Mutating a minibinder against L-dopachrome isomerase

The target, L-dopachrome isomerase from Polyporales: MPILELKTNVPLADPKPFLLEFSKVSRTVRSLAASQELKIEQFAAATLGKPELYISVSYHYNENLTFNGSLEPAFLMTVTSVDNLTPVRNRVYSKAFFDYFESKLGIANDRGYITFFDPGKANLGHKATTPGIISIR

The starting binder: SKEKERMQKELERIADNLMAAFDALKAAKKKAEKSGGGGKDLKKEVKALQKQVAKLFVLIVKLEADVADQ

Folding the sequences together gives this model.
Amino acid sequence: MPILELKTNVPLADPKPFLLEFSKVSRTVRSLAASQELKIEQFAAATLGKPELYISVSYHYNENLTFNGSLEPAFLMTVTSVDNLTPVRNRVYSKAFFDYFESKLGIANDRGYITFFDPGKANLGHKATTPGIISIR
Amino acid sequence: SKEKERMQKELERIADNLMAAFDALKAAKKKAEKSGGGGKDLKKEVKALQKQVAKLFVLIVKLEADVADQ
Repeated sequence: MPILELKTNVPLADPKPFLLEFSKVSRTVRSLAASQELKIEQFAAATLGKPELYISVSYHYNENLTFNGSLEPAFLMTVTSVDNLTPVRNRVYSKAFFDYFESKLGIANDRGYITFFDPGKANLGHKATTPGIISIR
Repeated sequence: SKEKERMQKELERIADNLMAAFDALKAAKKKAEKSGGGGKDLKKEVKALQKQVAKLFVLIVKLEADVADQ
């Protein structure tokens, strides 16, 4: 059920898949782009200890995102999850996400913030009800 | 209480071990990429580290439940 909202000034989309479409079969290029989005979901599922089917990820490119007065690579992320966020676990999640963004996006470990937010079961709606009535894993 | 404090210190120790396992997993995956997918030994190392990460995470969850049951 975790919800990841990533804002960054680093583009995820690679113009190479679009250029390959001009010279190759577009079906193949679209499959590769979809695979990149699934890689983010797979990483988040593994890191948060949750099934991939219960992860929602949104990516928001903002070329004007500043961090400490600079436009160098940076990110701001919110992780919303019920009954999965503790001080000890958040420390582990933070390391995993920062290392991932450094490796994949070239963002230094001191140029981002992650907000961990547990809204509580009563304050999250899903399937026209709240999770206290339905099982969320 | 002293028991809660002891359990909390153990939680931090397990978290440190889990973060070290993440570092080891990152290094093993990097070696595999440079070796063109690595051999059987590198693939076995990556899978073993993935299992260790999962095990340490489960231990954190279980110990946190024990602390809450104090």

All structures here are computed, and every verdict on binding comes from assessing those models, not from measurement.

1. Problem: What does E12L+A15Q+D23P, in the binder's first helix, do to the starting design? Solution: Predicted affinity is far lower, and no reliable pose emerges. The mutant gives up salt bridges from Glu12 to the target's Arg91 and from Asp23 to its Lys95. Proline may also disrupt the helix, but the causes cannot be separated. The start remains the working design.

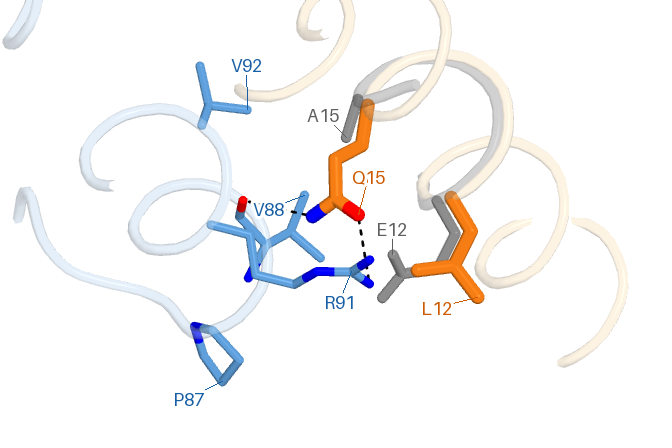
A15Q and E12L beside the target's Val88, Arg91 and Val92, with old side chains gray, new ones orange and target residues blue. The close-ups each come from a single predicted structure, whose polar contacts are dashed; the discussion ignores those that don't recur across predictions.

2. Problem: How does M19L, in the same helix, fare alone? Solution: It is a better predicted binder and becomes the working design. Met19 lies against the target's Arg91, Val92 and Lys95, and leucine keeps the latter two. The pose shifts, bringing binder Phe22 against Lys95 and drawing Phe57 off the target's Gly49. The shorter, less flexible side chain may let the helix seat better.

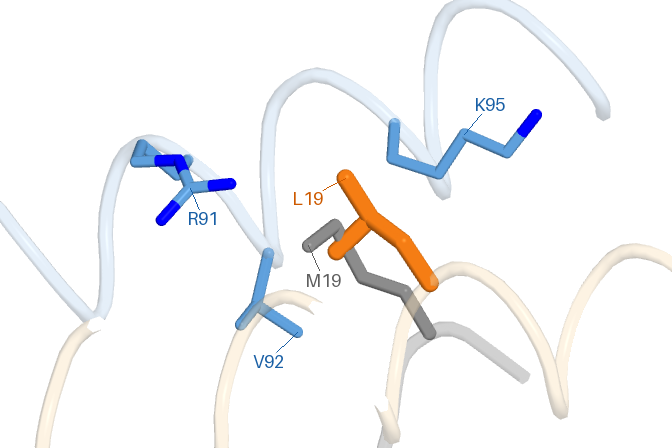
M19L with the target's Arg91, Val92 and Lys95.

3. Problem: What follows from F57L+I60K+E64R in the second helix? Solution: The effect is predicted to be strongly negative, with no trustworthy placement. In the working design, Phe57 covers the target's Arg89, Val92 and Tyr93, Ile60 meets its Val88, and Glu64 pairs with Arg89. Added positive charge probably suits neither a valine nor an arginine neighbor.

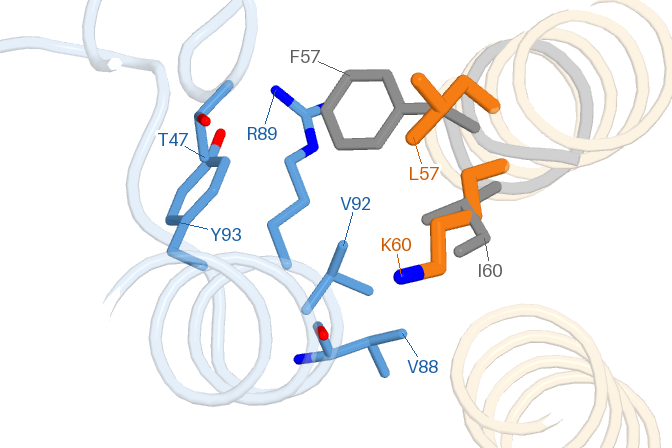
F57L and I60K overlaid on the earlier pose, near the target's Val88, Arg89, Val92 and Tyr93.

4. Problem: And D16L+V61L+E64R, spanning both helices? Solution: This is a far poorer predicted binder, and its position is uncertain. It removes the acids that bridge from Asp16 to the target's Arg91 and from Glu64 to its Arg89, while enlarging Val61, which rests on Arg89. Charge reversal at 64 is again a suspect, though not isolated.

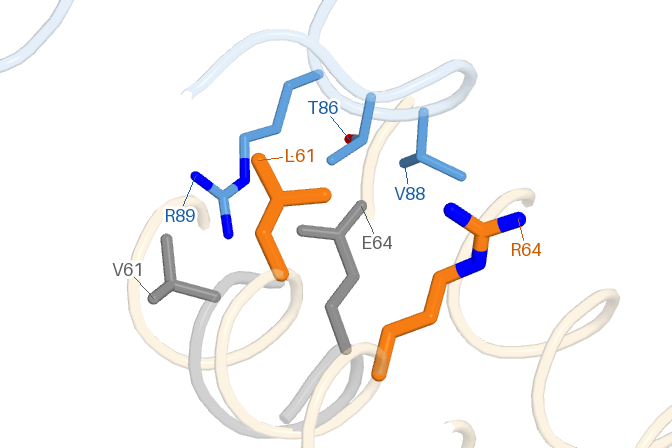
E64R and V61L superposed on the earlier pose, with the target's Thr86, Val88 and Arg89.

5. Problem: What happens with the similarly sized substitutions E12Q+D16N+I60L? Solution: Predicted affinity falls sharply, and the binder cannot be placed with confidence. Amides can hydrogen-bond but cannot replace the salt bridges of Glu12 and Asp16 to the target's Arg91. Leucine also moves the branch point of the side chain facing its Val88, so shape could matter as well as charge.

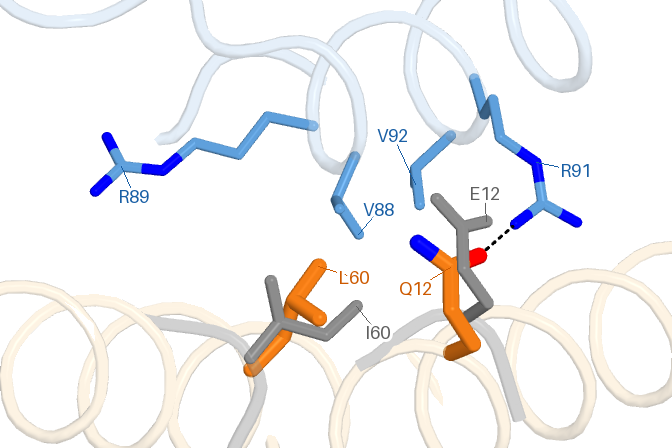
I60L and E12Q near the target's Val88, Arg89 and Arg91.

6. Problem: How does A15L+F22Q+D23S compare, all in the first helix? Solution: Predicted affinity is higher, making this the working design. Ala15 only grazes the target's Val88 and Arg91, whereas leucine fills in against both. Gln22 trades the ring's nonpolar contact with the target's Val92 and Ala96 for a hydrogen bond to the Val92 backbone. Ser23 hydrogen-bonds to the target's Lys95, giving up a salt bridge but also a like-charge encounter with its Asp99. As the pose shifts, binder Lys26 pairs with the target's Glu102 and Asp16 leaves Arg91. The credit belongs to the set.

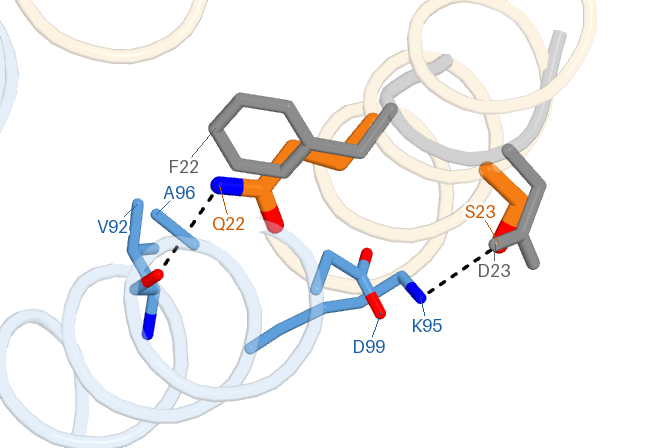
F22Q and D23S with the target's Val92, Lys95, Ala96 and Asp99.

7. Problem: What about E12R+F57I+E64S, across both helices? Solution: The predicted effect is strongly negative, leaving no dependable pose. Binder position 12 turns positive beside the target's Arg91, position 64 loses the charge that pairs with its Arg89, and the ring against its Tyr93 disappears. Any of these could be costly.

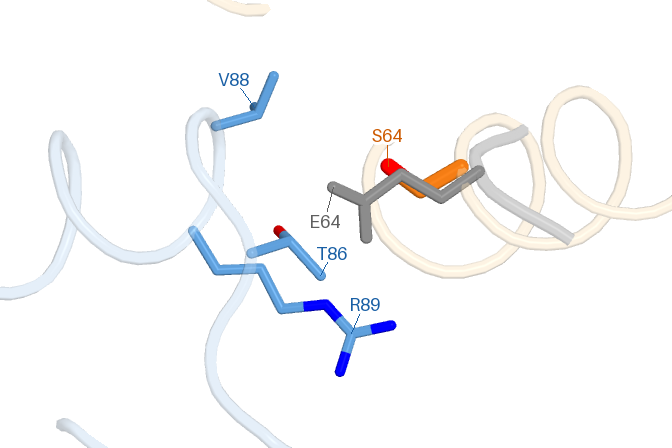
E64S overlaid on the earlier pose, beside the target's Thr86, Val88 and Arg89.

8. Problem: Does S35A, at the end of the first helix, change anything? Solution: Predicted affinity is essentially unchanged, and the mutation is not kept. Neither serine nor alanine touches the target consistently, so the interface has little to gain or lose here.

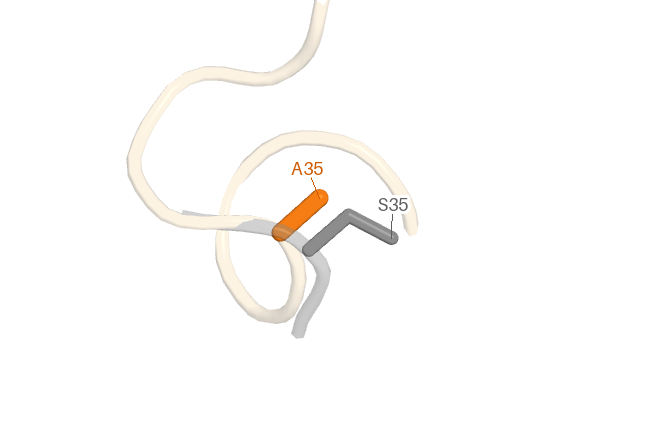
S35A, with no target residue near enough to draw.

9. Problem: What does E64Y do alone, in the second helix? Solution: The mutant is a much poorer predicted binder, with no convincing placement. Glu64 nestles against the target's Thr86 and Arg89, hydrogen-bonding to the former and forming a salt bridge with the latter. Tyrosine offers a hydroxyl, but its bulky, neutral ring apparently cannot stand in for the acid.

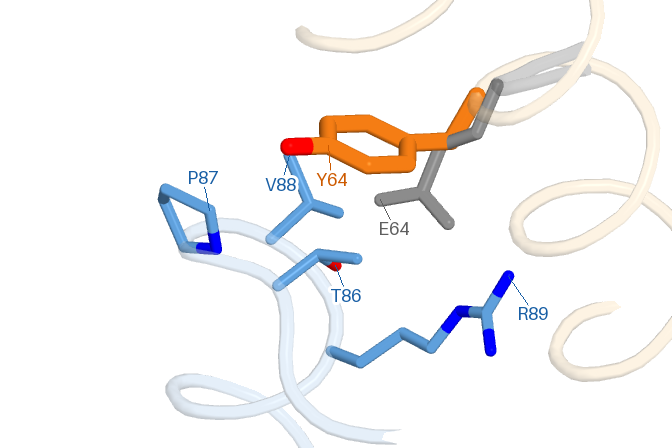
E64Y superposed on the earlier pose, near the target's Thr86, Pro87 and Arg89.

10. Problem: How does L19W+Q22K+I60Q fare, touching both helices? Solution: Predicted affinity is much lower, and the pose is unresolved. Tryptophan may crowd the target's Arg91 and Lys95, where Leu19 fits. Lysine replaces the amide bonded to the target's Val92 backbone and puts positive charge beside Lys95, while position 60 turns polar opposite its Val88.

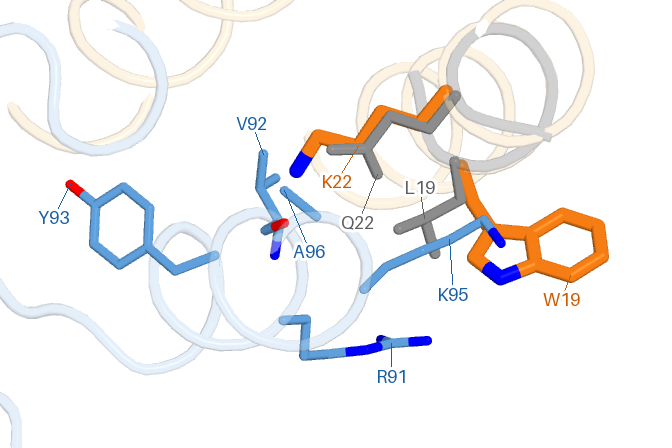
L19W and Q22K overlaid on the earlier pose, with the target's Arg91, Val92 and Lys95.

11. Problem: What comes of exchanging one nonpolar residue for another with L15M, in the first helix? Solution: The predicted effect is large and negative. Methionine meets the target's Val88 and Arg91 just as leucine does, so the contacts do not explain the loss. Leucine's branched shape may simply fit more snugly.

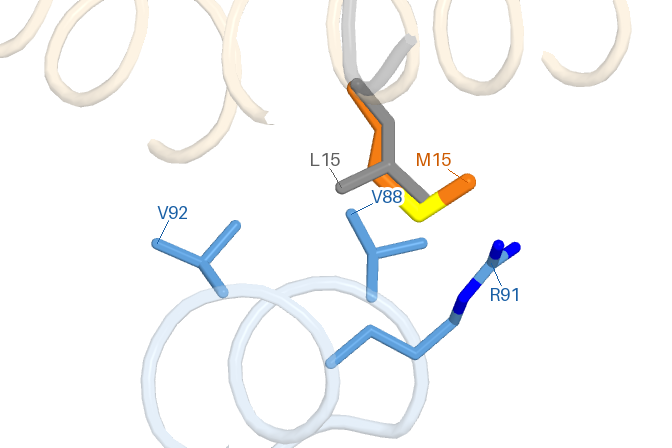
L15M beside the target's Val88, Arg91 and Val92.

12. Problem: And E33Q+I60F+V61D, one mutation in the first helix and two in the second? Solution: This is a far poorer predicted binder, without a credible pose. Glu33 loses the charge that pairs with the target's Lys104, and phenylalanine may be too bulky opposite its Val88. Aspartate might seem suited to the target's Arg89, but it replaces Val61's nonpolar contact and forms helices poorly.

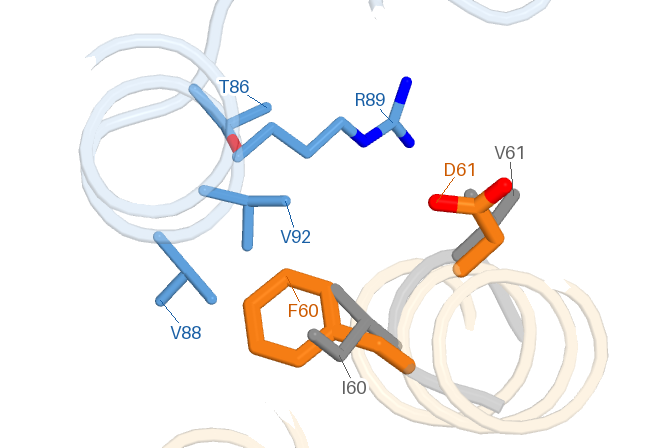
I60F and V61D superposed on the earlier pose, near the target's Val88 and Arg89.

13. Problem: What if L15A+Q22E+S23D restores two starting residues and makes position 22 acidic? Solution: Predicted affinity drops steeply. Ala15 scarcely reaches the target's Val88 and Arg91. Glu22 loses the bond to its Val92 backbone, plausibly because a carboxylate cannot donate a hydrogen bond. Asp23 regains the salt bridge to the target's Lys95 but sits near its Asp99 again. Even with Asp16 bridging to Arg91 once more, the restored ion pairs do not compensate.

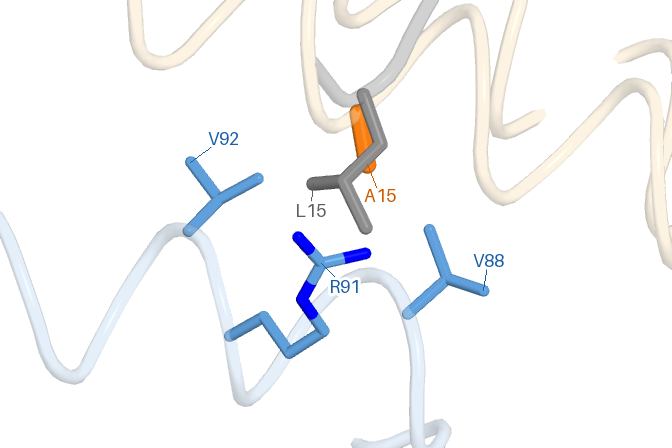
L15A with the target's Val88, Arg91 and Val92.

14. Problem: What is the effect of D16N+L18N+K31A, in the first helix? Solution: The predicted effect is positive, and this mutant becomes the working design. Asp16 has no lasting contact by now, and Asn16 just brushes the target's Arg91. Asn18 lies against its Val92 as leucine did, and position 31 stays clear of the target. The visible gain is at binder Gln22, which now also touches the target's Ala96 and hydrogen-bonds to its backbone. That may explain the result, though which mutation causes it is unknown.

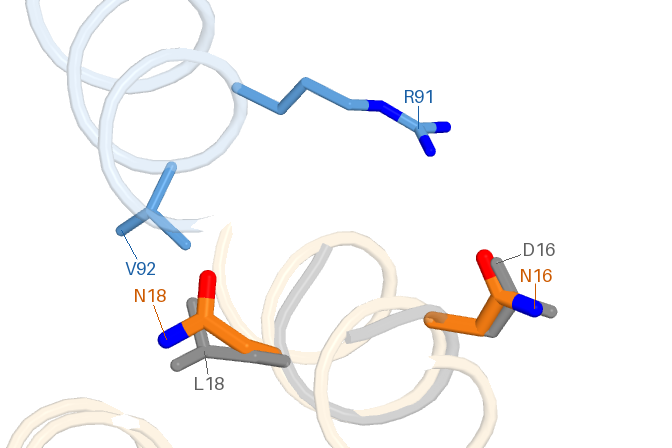
L18N and D16N near the target's Arg91 and Val92.

15. Problem: How does the all-hydrophobic set L11Y+L19F+I60V compare, across both helices? Solution: It is a much poorer predicted binder, with no settled position. Leu11 and Ile60 both touch the target's Val88, and Leu19 rests on its Lys95. Swapping the leucines for rings while shortening the isoleucine probably spoils the fit.

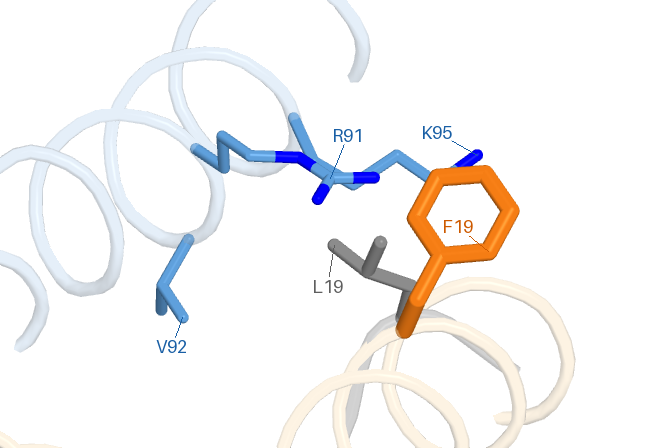
L19F overlaid on the earlier pose, beside the target's Arg91, Val92 and Lys95.

16. Problem: What does L15A+N18S+S23R do along the first helix? Solution: Predicted affinity is lower. The smaller Ala15 and Ser18 only skim the target's Val88, Arg91 and Val92. Arg23 loses serine's hydrogen bond to the target's Lys95, and binder Lys26 now lies near that same positive charge. Thinner packing and repulsion may both contribute.

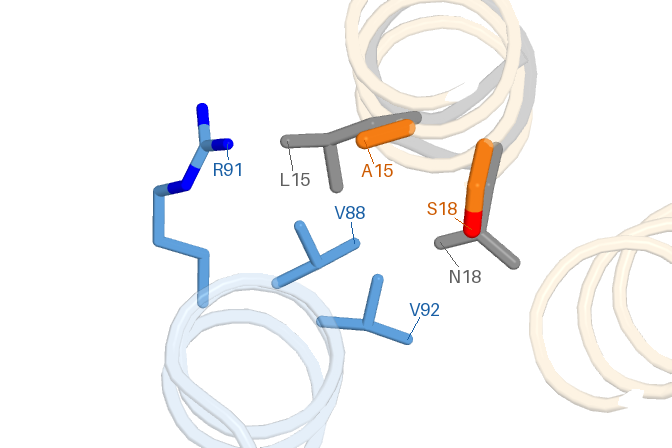
L15A and N18S with the target's Val88, Arg91 and Val92.

17. Problem: And L11I+S23R+K26M, in that same helix? Solution: The predicted effect is strongly negative, and the binder adopts a different pose. Ile11 still meets the target's Val88, but Arg23 and Met26 land on its Phe43 and Gln42. Losing Ser23's bond to Lys95 and Lys26's salt bridges to the target's Asp99 and Glu102 probably frees this end of the helix.

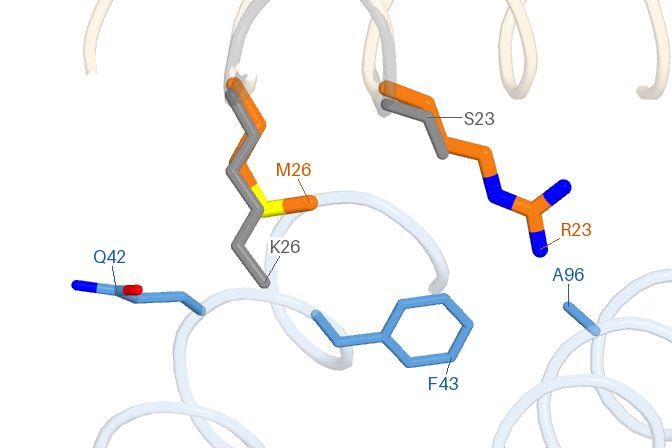
K26M and S23R near the target's Gln42 and Phe43, with the old binder laid onto the new pose.

18. Problem: How does E64F fare alone, in the second helix? Solution: Predicted affinity is far lower, and no reliable pose is found. Phenylalanine can supply neither the hydrogen bond to the target's Thr86 nor the salt bridge to its Arg89. As with tyrosine, the inference is that this site needs the acid or lacks room for a ring.

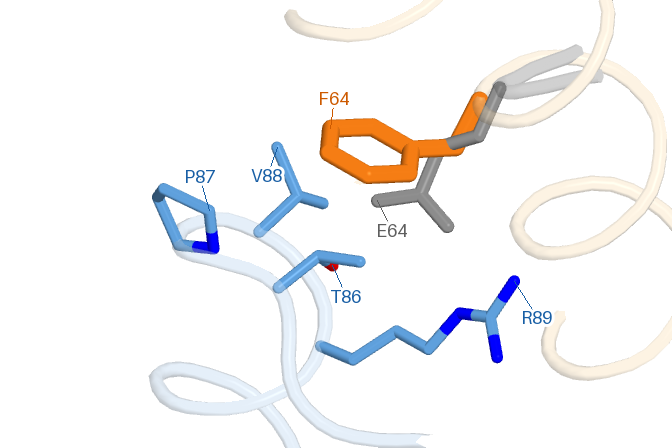
E64F superposed on the earlier pose, with the target's Thr86, Pro87 and Arg89.

19. Problem: What results from L15Y+K26Y+V61N, spanning both helices? Solution: The mutant is a far poorer predicted binder and sits in another pose. Tyr15 leaves the target's Val88 and Arg91 for its Arg89, Val92 and Tyr93, hydrogen-bonding to the last. Tyr26 forfeits the salt bridges to the target's Asp99 and Glu102, and Asn61 hardly reaches Arg89. The new contacts apparently cannot repay the lost ones.

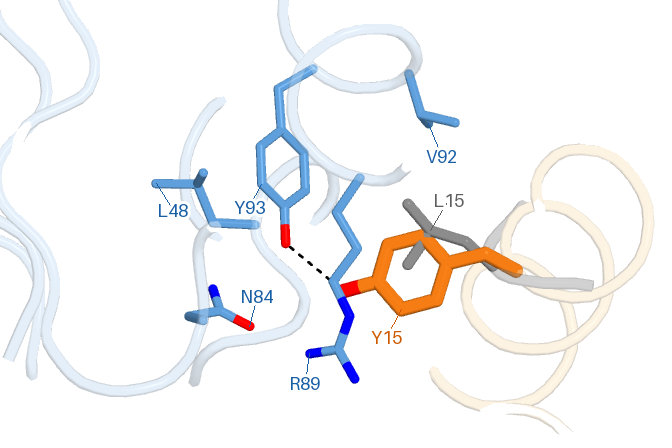
L15Y near the target's Arg89, Val92 and Tyr93, with the old binder laid onto the new pose.

The best design is mutant 14, carrying A15L+D16N+L18N+M19L+F22Q+D23S+K31A. It is a far better predicted binder than the start, with a confidently modelled interface.

Its sequence: SKEKERMQKELERILNNNLAAQSALKAAKKAAEKSGGGGKDLKKEVKALQKQVAKLFVLIVKLEADVADQ

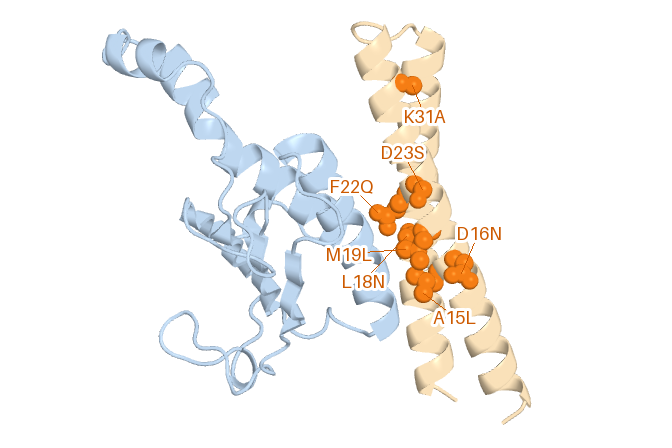
The whole final complex, target pale blue and binder pale orange, with side chains that differ from the start as orange spheres.

The predictions favor aliphatic side chains at the core: binder Leu11, Leu15 and Ile60 around the target's Val88, Leu19 on its Lys95 and Val61 on its Arg89, with Phe57 against Arg89 and Tyr93. They favor neutral polar residues farther along the first helix: Asn18 on the target's Val92, Gln22 bonded to the backbone of Val92 and Ala96, and Ser23 bonded to Lys95. Complementary charges frame the site, with binder Glu12 at the target's Arg91, Glu64 at its Arg89 and Thr86, and Lys26 at its Asp99 and Glu102.

Single mutations support leucine over methionine at 15 and 19, and glutamate over aromatic rings at 64. The other preferences rest on combined mutations and are less certain. On that evidence, the predictions argue against removing the framing charges, adding positive charge beside the target's arginines or Lys95, shrinking position 15, and putting rings where aliphatic side chains already fit.